Shaping a minibinder for a Mesotoga P-loop domain protein

A protein surface that mixes oily side chains with charged ones poses a chemical problem: a partner must cover the nonpolar patches without stranding polar groups away from water. The target here, protein CR006, a P-loop domain-containing protein from Mesotoga, presents such a surface across several helices and loops.

The target sequence, which may be one domain of the protein, is: MICTHNIDFFETDTKKHAKGGSFIVDFRRVEPIFCDSCGKNLMEGVSDYSALVAWKTSEDGTVVEDVYFACKGDECDRKMSSVYGPTSWEDVSDLAIPAVFIDWMLSIMTKLHDGHTYSDKAFEKIILLAANLSNVVTREMTEAEEKRFRNLQEINNY

The starting design, an 80-residue minibinder, is: MFDKFEFLLEMLEEALDEAGNKNGKIVPLANALRVFALAVMKAKSPEERKEILDEGEEIIKEAKEILREVAEEDDDDDDD

Predicted complex (target, then binder):
Amino acid sequence: MICTHNIDFFETDTKKHAKGGSFIVDFRRVEPIFCDSCGKNLMEGVSDYSALVAWKTSEDGTVVEDVYFACKGDECDRKMSSVYGPTSWEDVSDLAIPAVFIDWMLSIMTKLHDGHTYSDKAFEKIILLAANLSNVVTREMTEAEEKRFRNLQEINNY
Amino acid sequence: MFDKFEFLLEMLEEALDEAGNKNGKIVPLANALRVFALAVMKAKSPEERKEILDEGEEIIKEAKEILREVAEEDDDDDDD
């Protein structure tokens, strides 16, 4: 049985915040993400978020049908490409930058608002990735991360 | 009662007022978006999802404005 507490986290591990109007939401018992090619736990410290998330959309572009996780590297990357064919992808280490994560979440919500959807299995994987990154991205960015975010914004606006 | 968005928006706006700089706004924004996104993900129908997204439009707009500000280089304000 796969744990689904990351979906119902509003009332779990939420802590009362003292004065100041801030609030804190902690995820607990979040299942890690695993490489779909080799089974490696991608959230362990040795991975350093060195992973890709890839997805495949329907022909009309309105449904994300499948989502895959893979180690960055020739073996796992190549196997993913050979099994699934051409896919879109993102670097998970970029998604671990707070502003990049926020932009990614906004993109998902905007597409959902416009009537785009995910298959159930794809959506569960996106939720799982977001839950795993949430505790890492609730922080201020370093100067290097700010620069990386600006560079990514320039590339995507081309 | 489905007042979580009003509470979430109030908490976000208070935290944004307390932030000292653009980068400091990232923390409360990330936290608010996590809570908001989860409500979207838990919606039981397309109609409920659209209602939730409509209700959170101000949060989305504020987040986009903050990201736009962060994307602009701003090294001149560190002593003001």
């Amino acid at each position: 049985m796969i744990c689904t507490h990351n979906i119902d986290f509003f009332e779990t591990d939420t802590k009362k915040h003292a004065k100041g109007g801030s609030f804190i939401v902690d995820f607990r018992r979040v299942e890690p993400i695993f490489c779909d090619s080799c089974g490696k736990n991608l959230m362990e410290g040795v991975s350093d978020y060195s992973a890709l998330v890839a997805w495949k959309t329907s022909e009309d572009g309105t449904v994300v049908e499948d989502v895959y996780f893979a180690c960055k590297g020739d073996e796992c990357d190549r196997k993913m490409s050979s099994v699934y064919g051409p896919t879109s992808w993102e670097d998970v280490s970029d998604l671990a930058i707070p502003a990049v994560f926020i932009d990614w979440m906004l993109s998902i919500m905007t597409k959902l608002h416009d009537g785009h959807t995910y298959s159930d299995k794809a959506f569960e994987k996106i939720i799982l990735l977001a839950a795993n990154l949430s505790n890492v991205v609730t922080r201020e960015m370093t100067e290097a991360e700010e620069k990386r975010f600006r560079n990514l914004q320039e590339i995507n606006n081309y | 009662m489905f007042d979580k968005f009003e509470f979430l928006l109030e908490m976000l706006e208070e935290a944004l007022d307390e932030a000292g700089n653009k980068n400091g706004k990232i923390v409360p924004l990330a936290n608010a978006l996590r809570v908001f996104a989860l409500a979207v993900m838990k919606a039981k129908s397309p109609e409920e999802r659209k209602e939730i997204l409509d209700e959170g439009e101000e949060i989305i707009k504020e987040a986009k404005e903050i990201l736009r500000e962060v994307a602009e280089e701003d090294d001149d304000d560190d002593d003001d």

All structures are computed rather than measured, as is every verdict on whether a swap strengthens, weakens or preserves binding. Each step applies swaps chosen by a script to the reference, meaning the best design so far. At the outset, the binder's second and third helices supply most of the interface, while its first helix touches target Gly20 and Phe23.

Step 1 is p.Asn23Thr. With this swap in place, the binder is predicted to underperform the reference by a wide margin. Binder Asn23, in the second helix, rests against target Glu140 and Met141 and forms hydrogen bonds to Glu146 and the Met141 backbone. The variant cannot be placed on the target with confidence. Threonine is also polar, but its short, branched side chain probably cannot reproduce the reach of the amide. The swap is discarded.

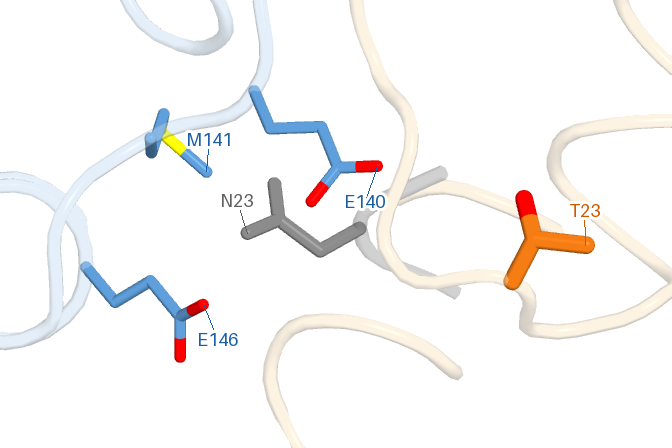
The p.Asn23Thr swap is overlaid on the reference pose, with the old side chain gray, the new one orange, and target Glu140, Met141 and Glu146 blue. Dashes in these pictures mark polar contacts in a single prediction; only those that persist from model to model count as bonds in the text.

In step 2, the p.Leu8Val/p.Lys50Asp variant engages the target far less strongly than the reference in the model. Binder Leu8, in the first helix, lies against target Phe23, and Lys50, in the third, grazes target His113. Neither replacement keeps a steady contact. Binder Met11 also leaves Phe23, and Arg34 loses its hydrogen bond to the backbone of target Val25. The shorter side chain, the reversed charge or both could be responsible, and neither is kept.

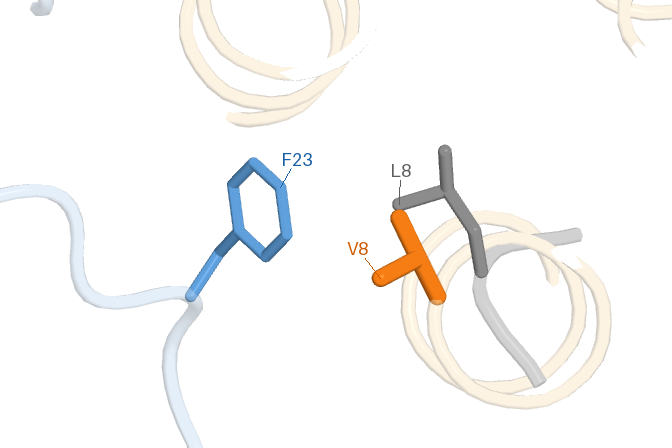
The p.Leu8Val swap is shown with target Phe23.

In step 3, the p.Glu18His/p.Lys42Tyr variant loses predicted affinity. Binder Glu18, in the first helix, touches target Gly20, whereas histidine finds no lasting partner. Lys42, in the second helix, lies along target Ile7 and Phe10, but tyrosine only brushes target Val25. The binder shifts and loses its contacts with target Phe23. A rigid ring may fit poorly where a flexible chain lay, although the two swaps are not separated. Both are dropped.

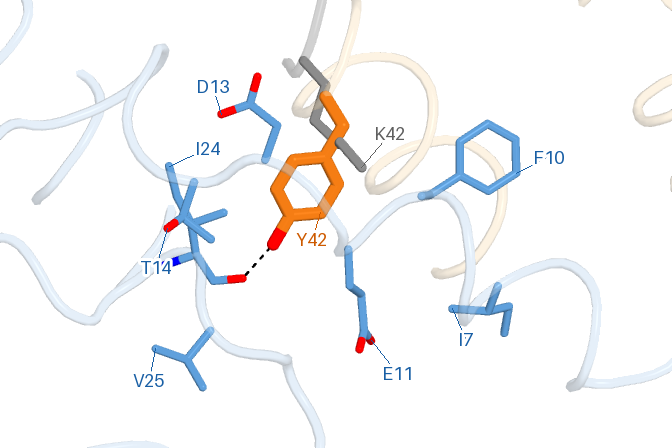
The p.Lys42Tyr swap appears among target residues including Ile7, Phe10 and Val25.

Step 4 is p.Gly24Ala, which, per the model, probably enhances recognition of the target. Glycine and alanine at this second-helix position both merely skim target Glu140, so the contacts do not explain the gain. Alanine favors a helical backbone more than glycine does, and it may steady the segment that presents binder Asn23. This variant becomes the reference.

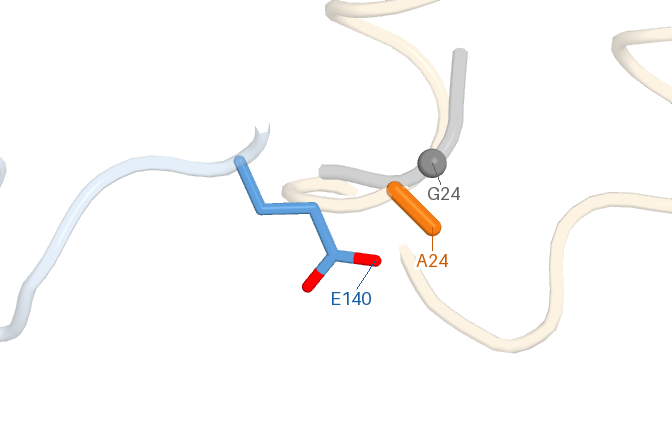
The p.Gly24Ala swap is shown beside target Glu140.

In step 5, the binder carrying p.Lys64Leu/p.Val70Ala is computed to bind very unfavorably compared with the reference. Both positions lie in the third helix. Lys64 lightly touches target Leu106 and Thr110, while Val70 sits against target Phe149 and bonds through its backbone to target Arg150. No reliable pose emerges for the variant. Trimming valine may remove useful cover from the aromatic ring, but the lysine swap could also contribute. The pair is rejected.

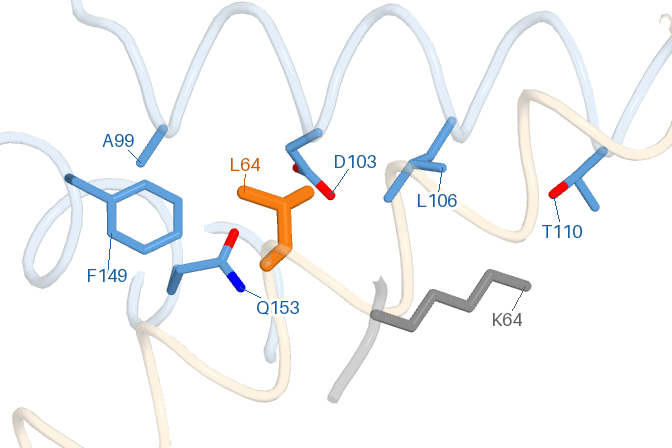
The p.Lys64Leu swap is overlaid on the reference pose near target residues including Leu106 and Thr110.

Step 6, according to the prediction, finds that p.Met41Pro/p.Ile60Met makes the binder much worse at holding the target. Binder Met41, in the second helix, meets target Ile127, a contact that proline lacks. In the third helix, position 60 trades target Leu106 for Met109, Thr110 and His113 as the binder takes a different pose. Proline cannot donate a backbone hydrogen bond and tends to disrupt helices, making it the likelier culprit, though it is not tested alone. The reference stands.

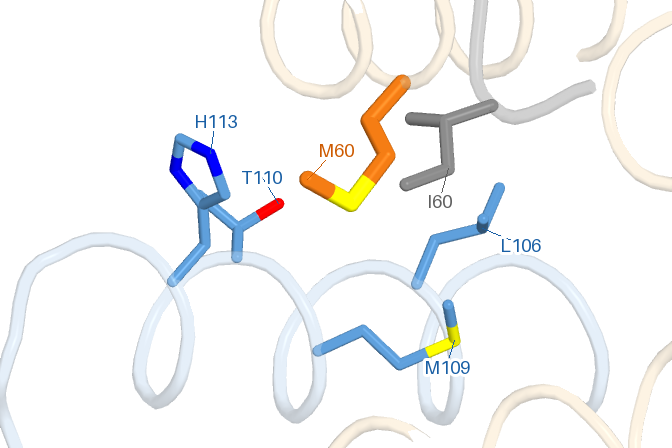
The p.Ile60Met swap is shown with target Leu106, Met109, Thr110 and His113.

With p.Ala71Lys in place at step 7, the modelled binder falls far short of the reference. Ala71, late in the third helix, sits against target Phe149. Lysine instead lies along target Gln153 and makes a backbone hydrogen bond to target Arg150. Binder Leu67 also loses Phe149, although Leu38 gains target Phe27. A small side chain here seems to let the helix settle closely on Phe149, so alanine stays.

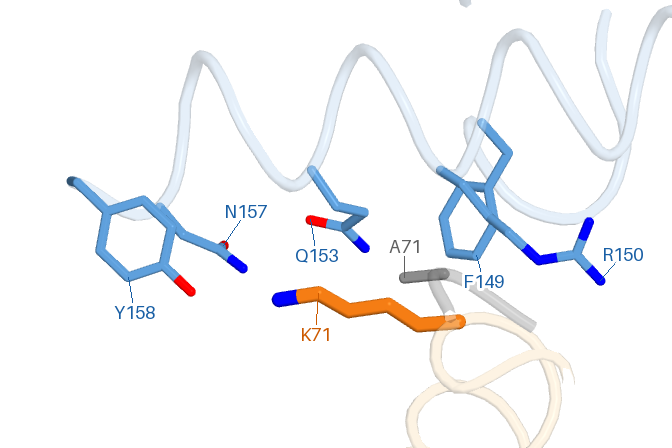
The p.Ala71Lys swap appears with target residues including Phe149, Arg150 and Gln153.

In step 8, the p.Ile26Met variant is predicted to engage the target about as strongly as the reference. Binder Ile26, in the second helix, contacts target Pro98, Ala99 and Ile102. Methionine keeps these and reaches target Met141. The pose shifts, bringing binder Met41 to target Phe27 and binder Leu67 to target Leu106. Either nonpolar chain apparently serves, and the added contacts bring no clear benefit. Isoleucine is retained.

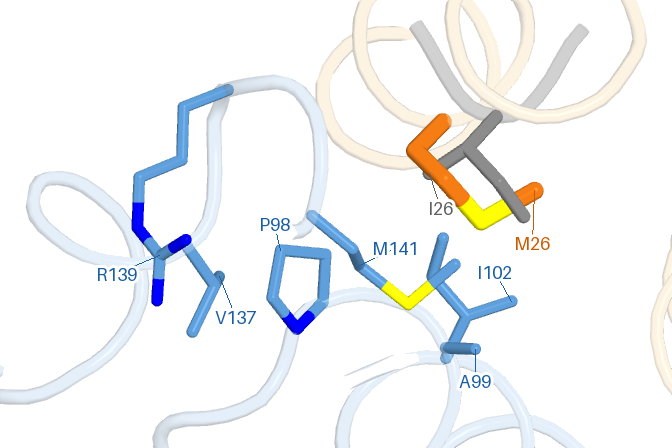
The p.Ile26Met swap is shown among target residues including Pro98, Ala99, Ile102 and Met141.

In step 9, the p.Val40Glu variant loses a great deal of computed affinity. Binder Val40, in the second helix, only grazes target Leu112, yet the variant has no dependable pose. That light contact hardly explains the loss. Glutamate may put a charge in nonpolar surroundings or disturb the packing of the binder's own helices. The swap is discarded.

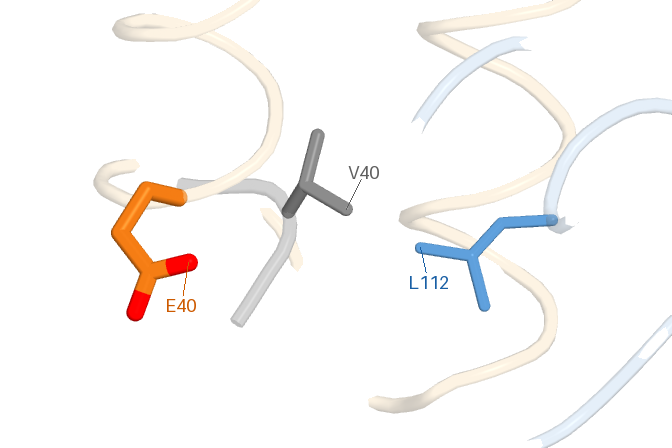
The p.Val40Glu swap is overlaid on the reference pose beside target Leu112.

Step 10 is p.Arg34Ala, which the model suggests probably leaves recognition intact. Binder Arg34, in the second helix, lies against target Phe27 and Ser134 and forms hydrogen bonds to Thr138 and the Ser134 backbone. Alanine touches target Phe101 instead. As the pose shifts, binder Ala30 gains target Ile102 and Val137, and binder Ala37 gains target Met105, while binder Leu33 and Asp54 lose target Ile102 and His113, respectively. New nonpolar packing may offset the lost bonds. The reference keeps arginine.

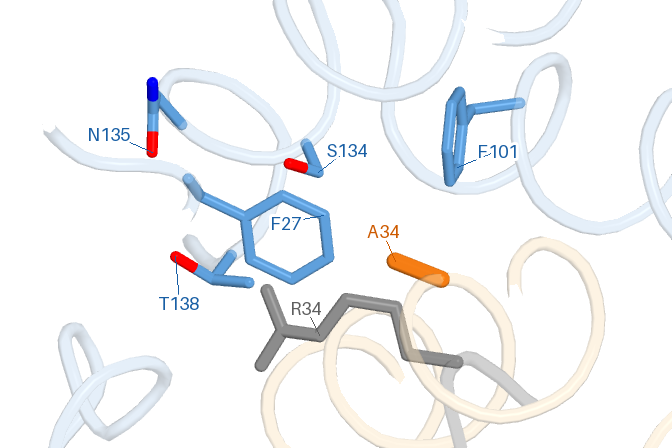
The p.Arg34Ala swap appears with target Phe27, Phe101, Ser134, Asn135 and Thr138.

In step 11, the binder carrying p.Leu53Pro compares very unfavorably with the reference in computed binding. Leu53, in the third helix, nestles among target Met109, Leu112 and His113, whereas proline scarcely reaches His113. The pose shifts, binder Arg49 leaves target Leu112, and Arg34 loses its bond to target Thr138. Proline probably both removes a well-fitted nonpolar group and distorts the helix. Leucine stays.

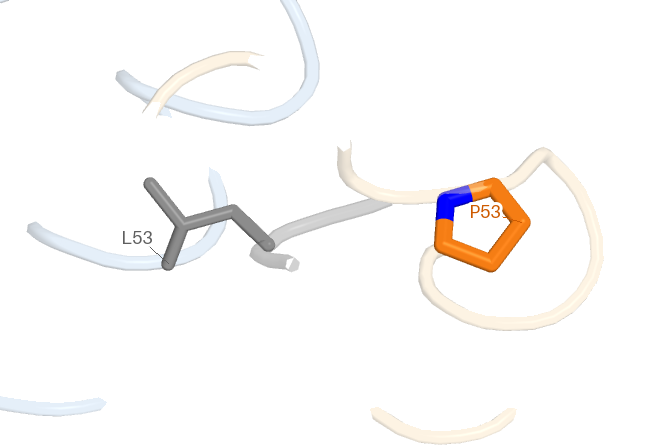
The p.Leu53Pro swap is shown with the earlier binder laid onto the new pose.

Step 12 is p.Asp54Met, which is predicted to make the binder worse at holding the target. Asp54, in the third helix, forms a hydrogen bond to target His113, while methionine makes no stable contact. In the shifted pose, binder Val35 gains target Phe9 and binder Ala30 loses target Thr138. A carboxylate is a much better hydrogen-bond acceptor than a thioether, which may explain the preference. Aspartate is kept.

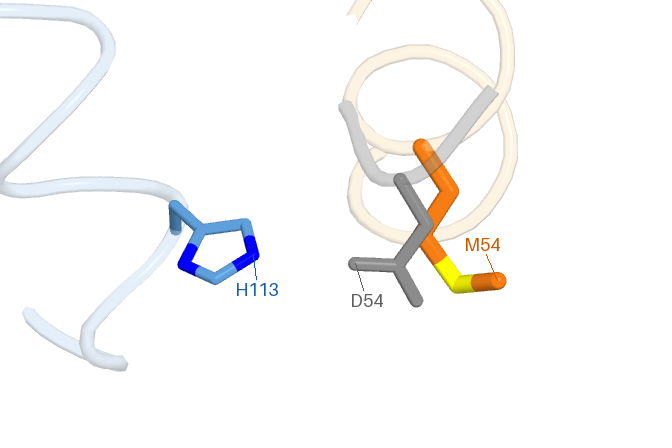
The p.Asp54Met swap is shown beside target His113.

With p.Ile60Ala/p.Leu67Phe in place at step 13, the binder greatly underperforms the reference in the prediction. In the third helix, Ile60 rests on target Leu106, which alanine only skims. Binder Leu67 spans target Ala99, Ile102, Asp103 and Phe149, but phenylalanine retains only Phe149, and the pose is different. One swap may leave a gap while the other adds ill-fitting bulk, though their shares are unknown. Both are rejected.

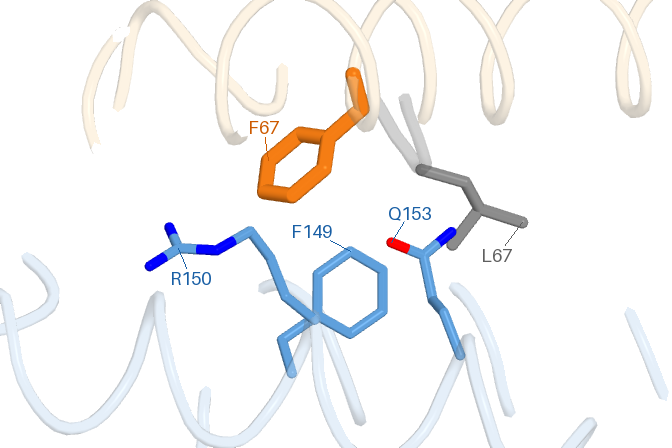
The p.Leu67Phe swap appears with target Phe149, Arg150 and Gln153, with the earlier binder laid onto the new pose.

In step 14, the p.Asn31Leu/p.Ile60Met variant is modelled as engaging the target more strongly than the reference. Binder Asn31, in the second helix, hardly reaches target Thr138, whereas leucine settles against it. In the third helix, Met60 keeps isoleucine's contact with target Leu106 and extends to Met109 and Thr110. Both swaps plausibly bury more nonpolar surface, and neither can take sole credit. The result also supports the suspicion of proline in step 6. The pair joins p.Gly24Ala in the new reference.

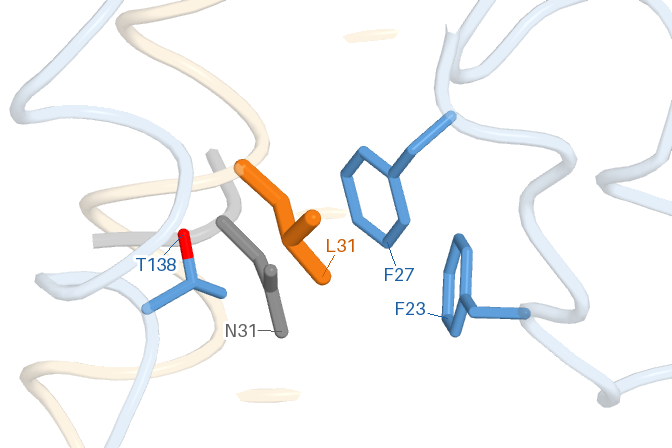
The p.Asn31Leu swap is shown with target Phe23, Phe27 and Thr138.

In step 15, the p.Leu29Val variant roughly keeps its predicted affinity. Leucine and valine at this second-helix position both lie against target Ile102, so the smaller nonpolar side chain appears sufficient. With no clear gain, the swap is not carried forward.

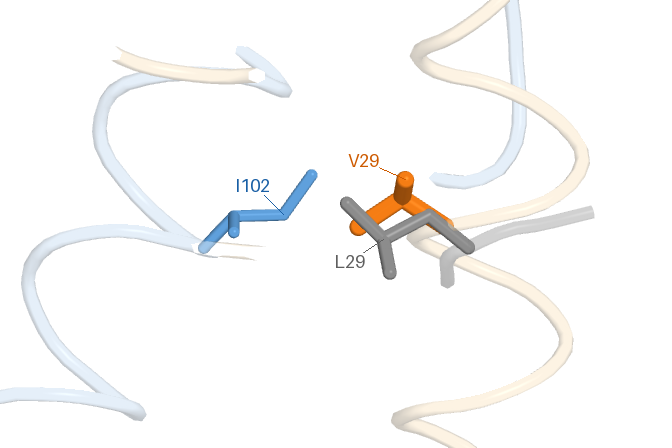
The p.Leu29Val swap is shown beside target Ile102.

Step 16 is p.Leu31Ser/p.Phe36Asp, which, per the model, probably impairs recognition severely. In the second helix, Ser31 loses leucine's contact with target Thr138. Binder Phe36 lies against target Met109, whereas aspartate touches and hydrogen-bonds to target His113 in a different pose. The new bond seemingly cannot repay the loss of nonpolar packing, although the damage cannot be assigned to either swap alone. Both are dropped.

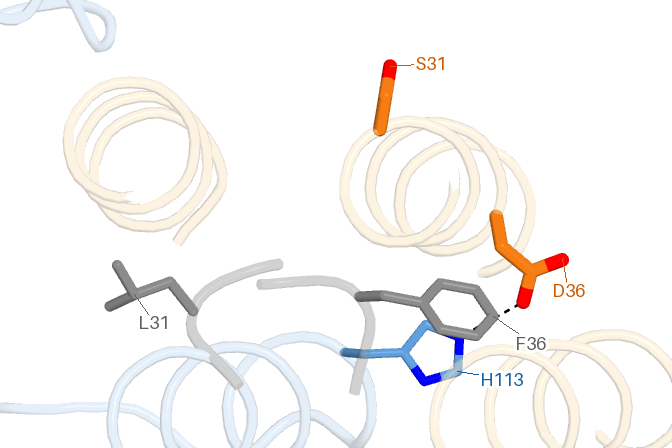
The p.Leu31Ser/p.Phe36Asp swaps appear with target His113, with the earlier binder laid onto the new pose.

In step 17, the binder carrying p.Phe36Trp/p.Leu38Phe is computed to bind unfavorably compared with the reference. Both positions are in the second helix. Trp36 preserves the contact with target Met109. Binder Leu38 only brushes target Phe10, while phenylalanine reaches target Phe27, Met105, Ala130 and Ala131. The shifted helix gains further contacts with Met105 and Met109, but binder Ala30, Asp54 and Met60 lose target Thr138, His113 and Met109, respectively. The added bulk may improve local packing at the expense of the overall fit. The reference stands.

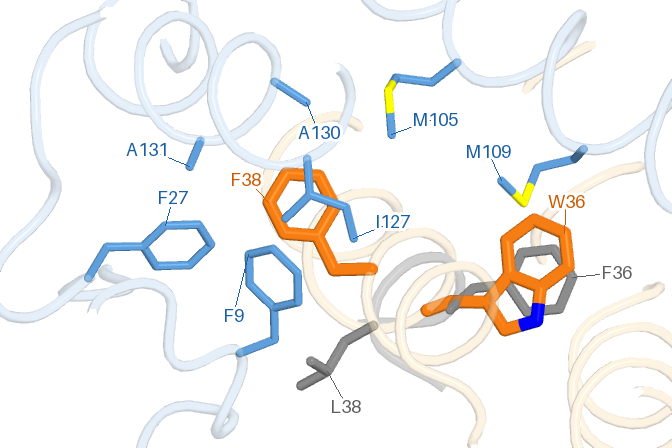
The p.Phe36Trp/p.Leu38Phe swaps are shown among target residues including Phe27, Met105, Met109, Ala130 and Ala131.

Step 18 is p.Lys50Leu/p.Leu67Met, which, according to the prediction, makes the binder no better or worse at holding the target. In the third helix, Leu50 rests on target His113, which lysine only grazes. Binder Met67 keeps target Ala99, Ile102 and Phe149 but loses Asp103, and binder Ala37 gains target Met109. Flexible methionine seems able to fill leucine's role, though opposing effects of the two swaps could cancel. Neither is adopted.

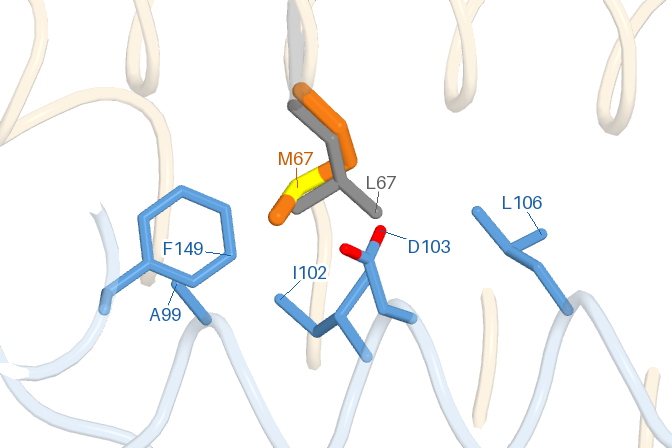
The p.Leu67Met swap appears with target Ala99, Ile102, Asp103, Leu106 and Phe149.

With p.Asp77Lys/p.Asp78Leu in place at step 19, the binder about matches the reference in the model. These positions lie in the binder's acidic tail and have no persistent target contact before or after, which probably explains their tolerance of such different chemistry. The reference is unchanged.

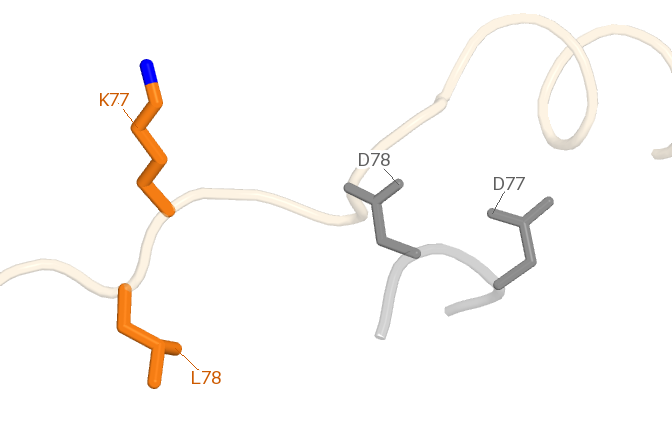
The p.Asp77Lys/p.Asp78Leu swaps are shown with the earlier binder laid onto the new pose.

The best design overall comes from step 14 and carries p.Gly24Ala/p.Asn31Leu/p.Ile60Met. It is predicted to improve on the start, and its interface is modelled with confidence.

Its sequence is: MFDKFEFLLEMLEEALDEAGNKNAKIVPLALALRVFALAVMKAKSPEERKEILDEGEEIMKEAKEILREVAEEDDDDDDD

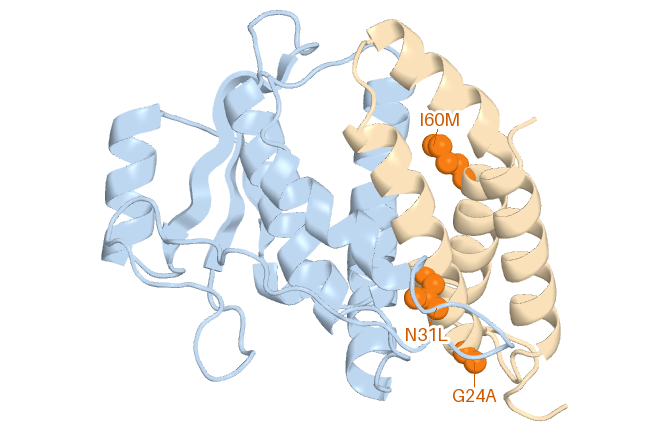
The final complex shows the target in pale blue and the binder in pale orange, with the side chains of p.Gly24Ala/p.Asn31Leu/p.Ile60Met as orange spheres.

For this target, the predictions favor a fitted nonpolar face on the binder's second and third helices. Binder Ile26, Leu29 and Leu33 cover target Ile102, binder Phe36, Leu53 and Met60 gather around target Met109, and binder Met41 meets target Ile127. Binder Leu67, Val70 and a small Ala71 lie against target Phe149. Alanine is favored at binder position 24, as are Leu31 and Met60 together. Polar side chains are preferred where they have specific partners, with binder Asn23 bonding to target Met141 and Glu146, and binder Asp54 to target His113.

The predictions tolerate modest nonpolar exchanges at binder positions 26 and 29, alanine at 34, Leu50 paired with Met67, and changes in the tail. They disfavor designs that put proline in the contact helices, charge at positions 36, 40 or 71, or bulkier aromatic groups at 36, 38, 42 or 67, although much of that evidence comes from paired swaps. Added contacts appear most useful when they leave the existing pose undisturbed.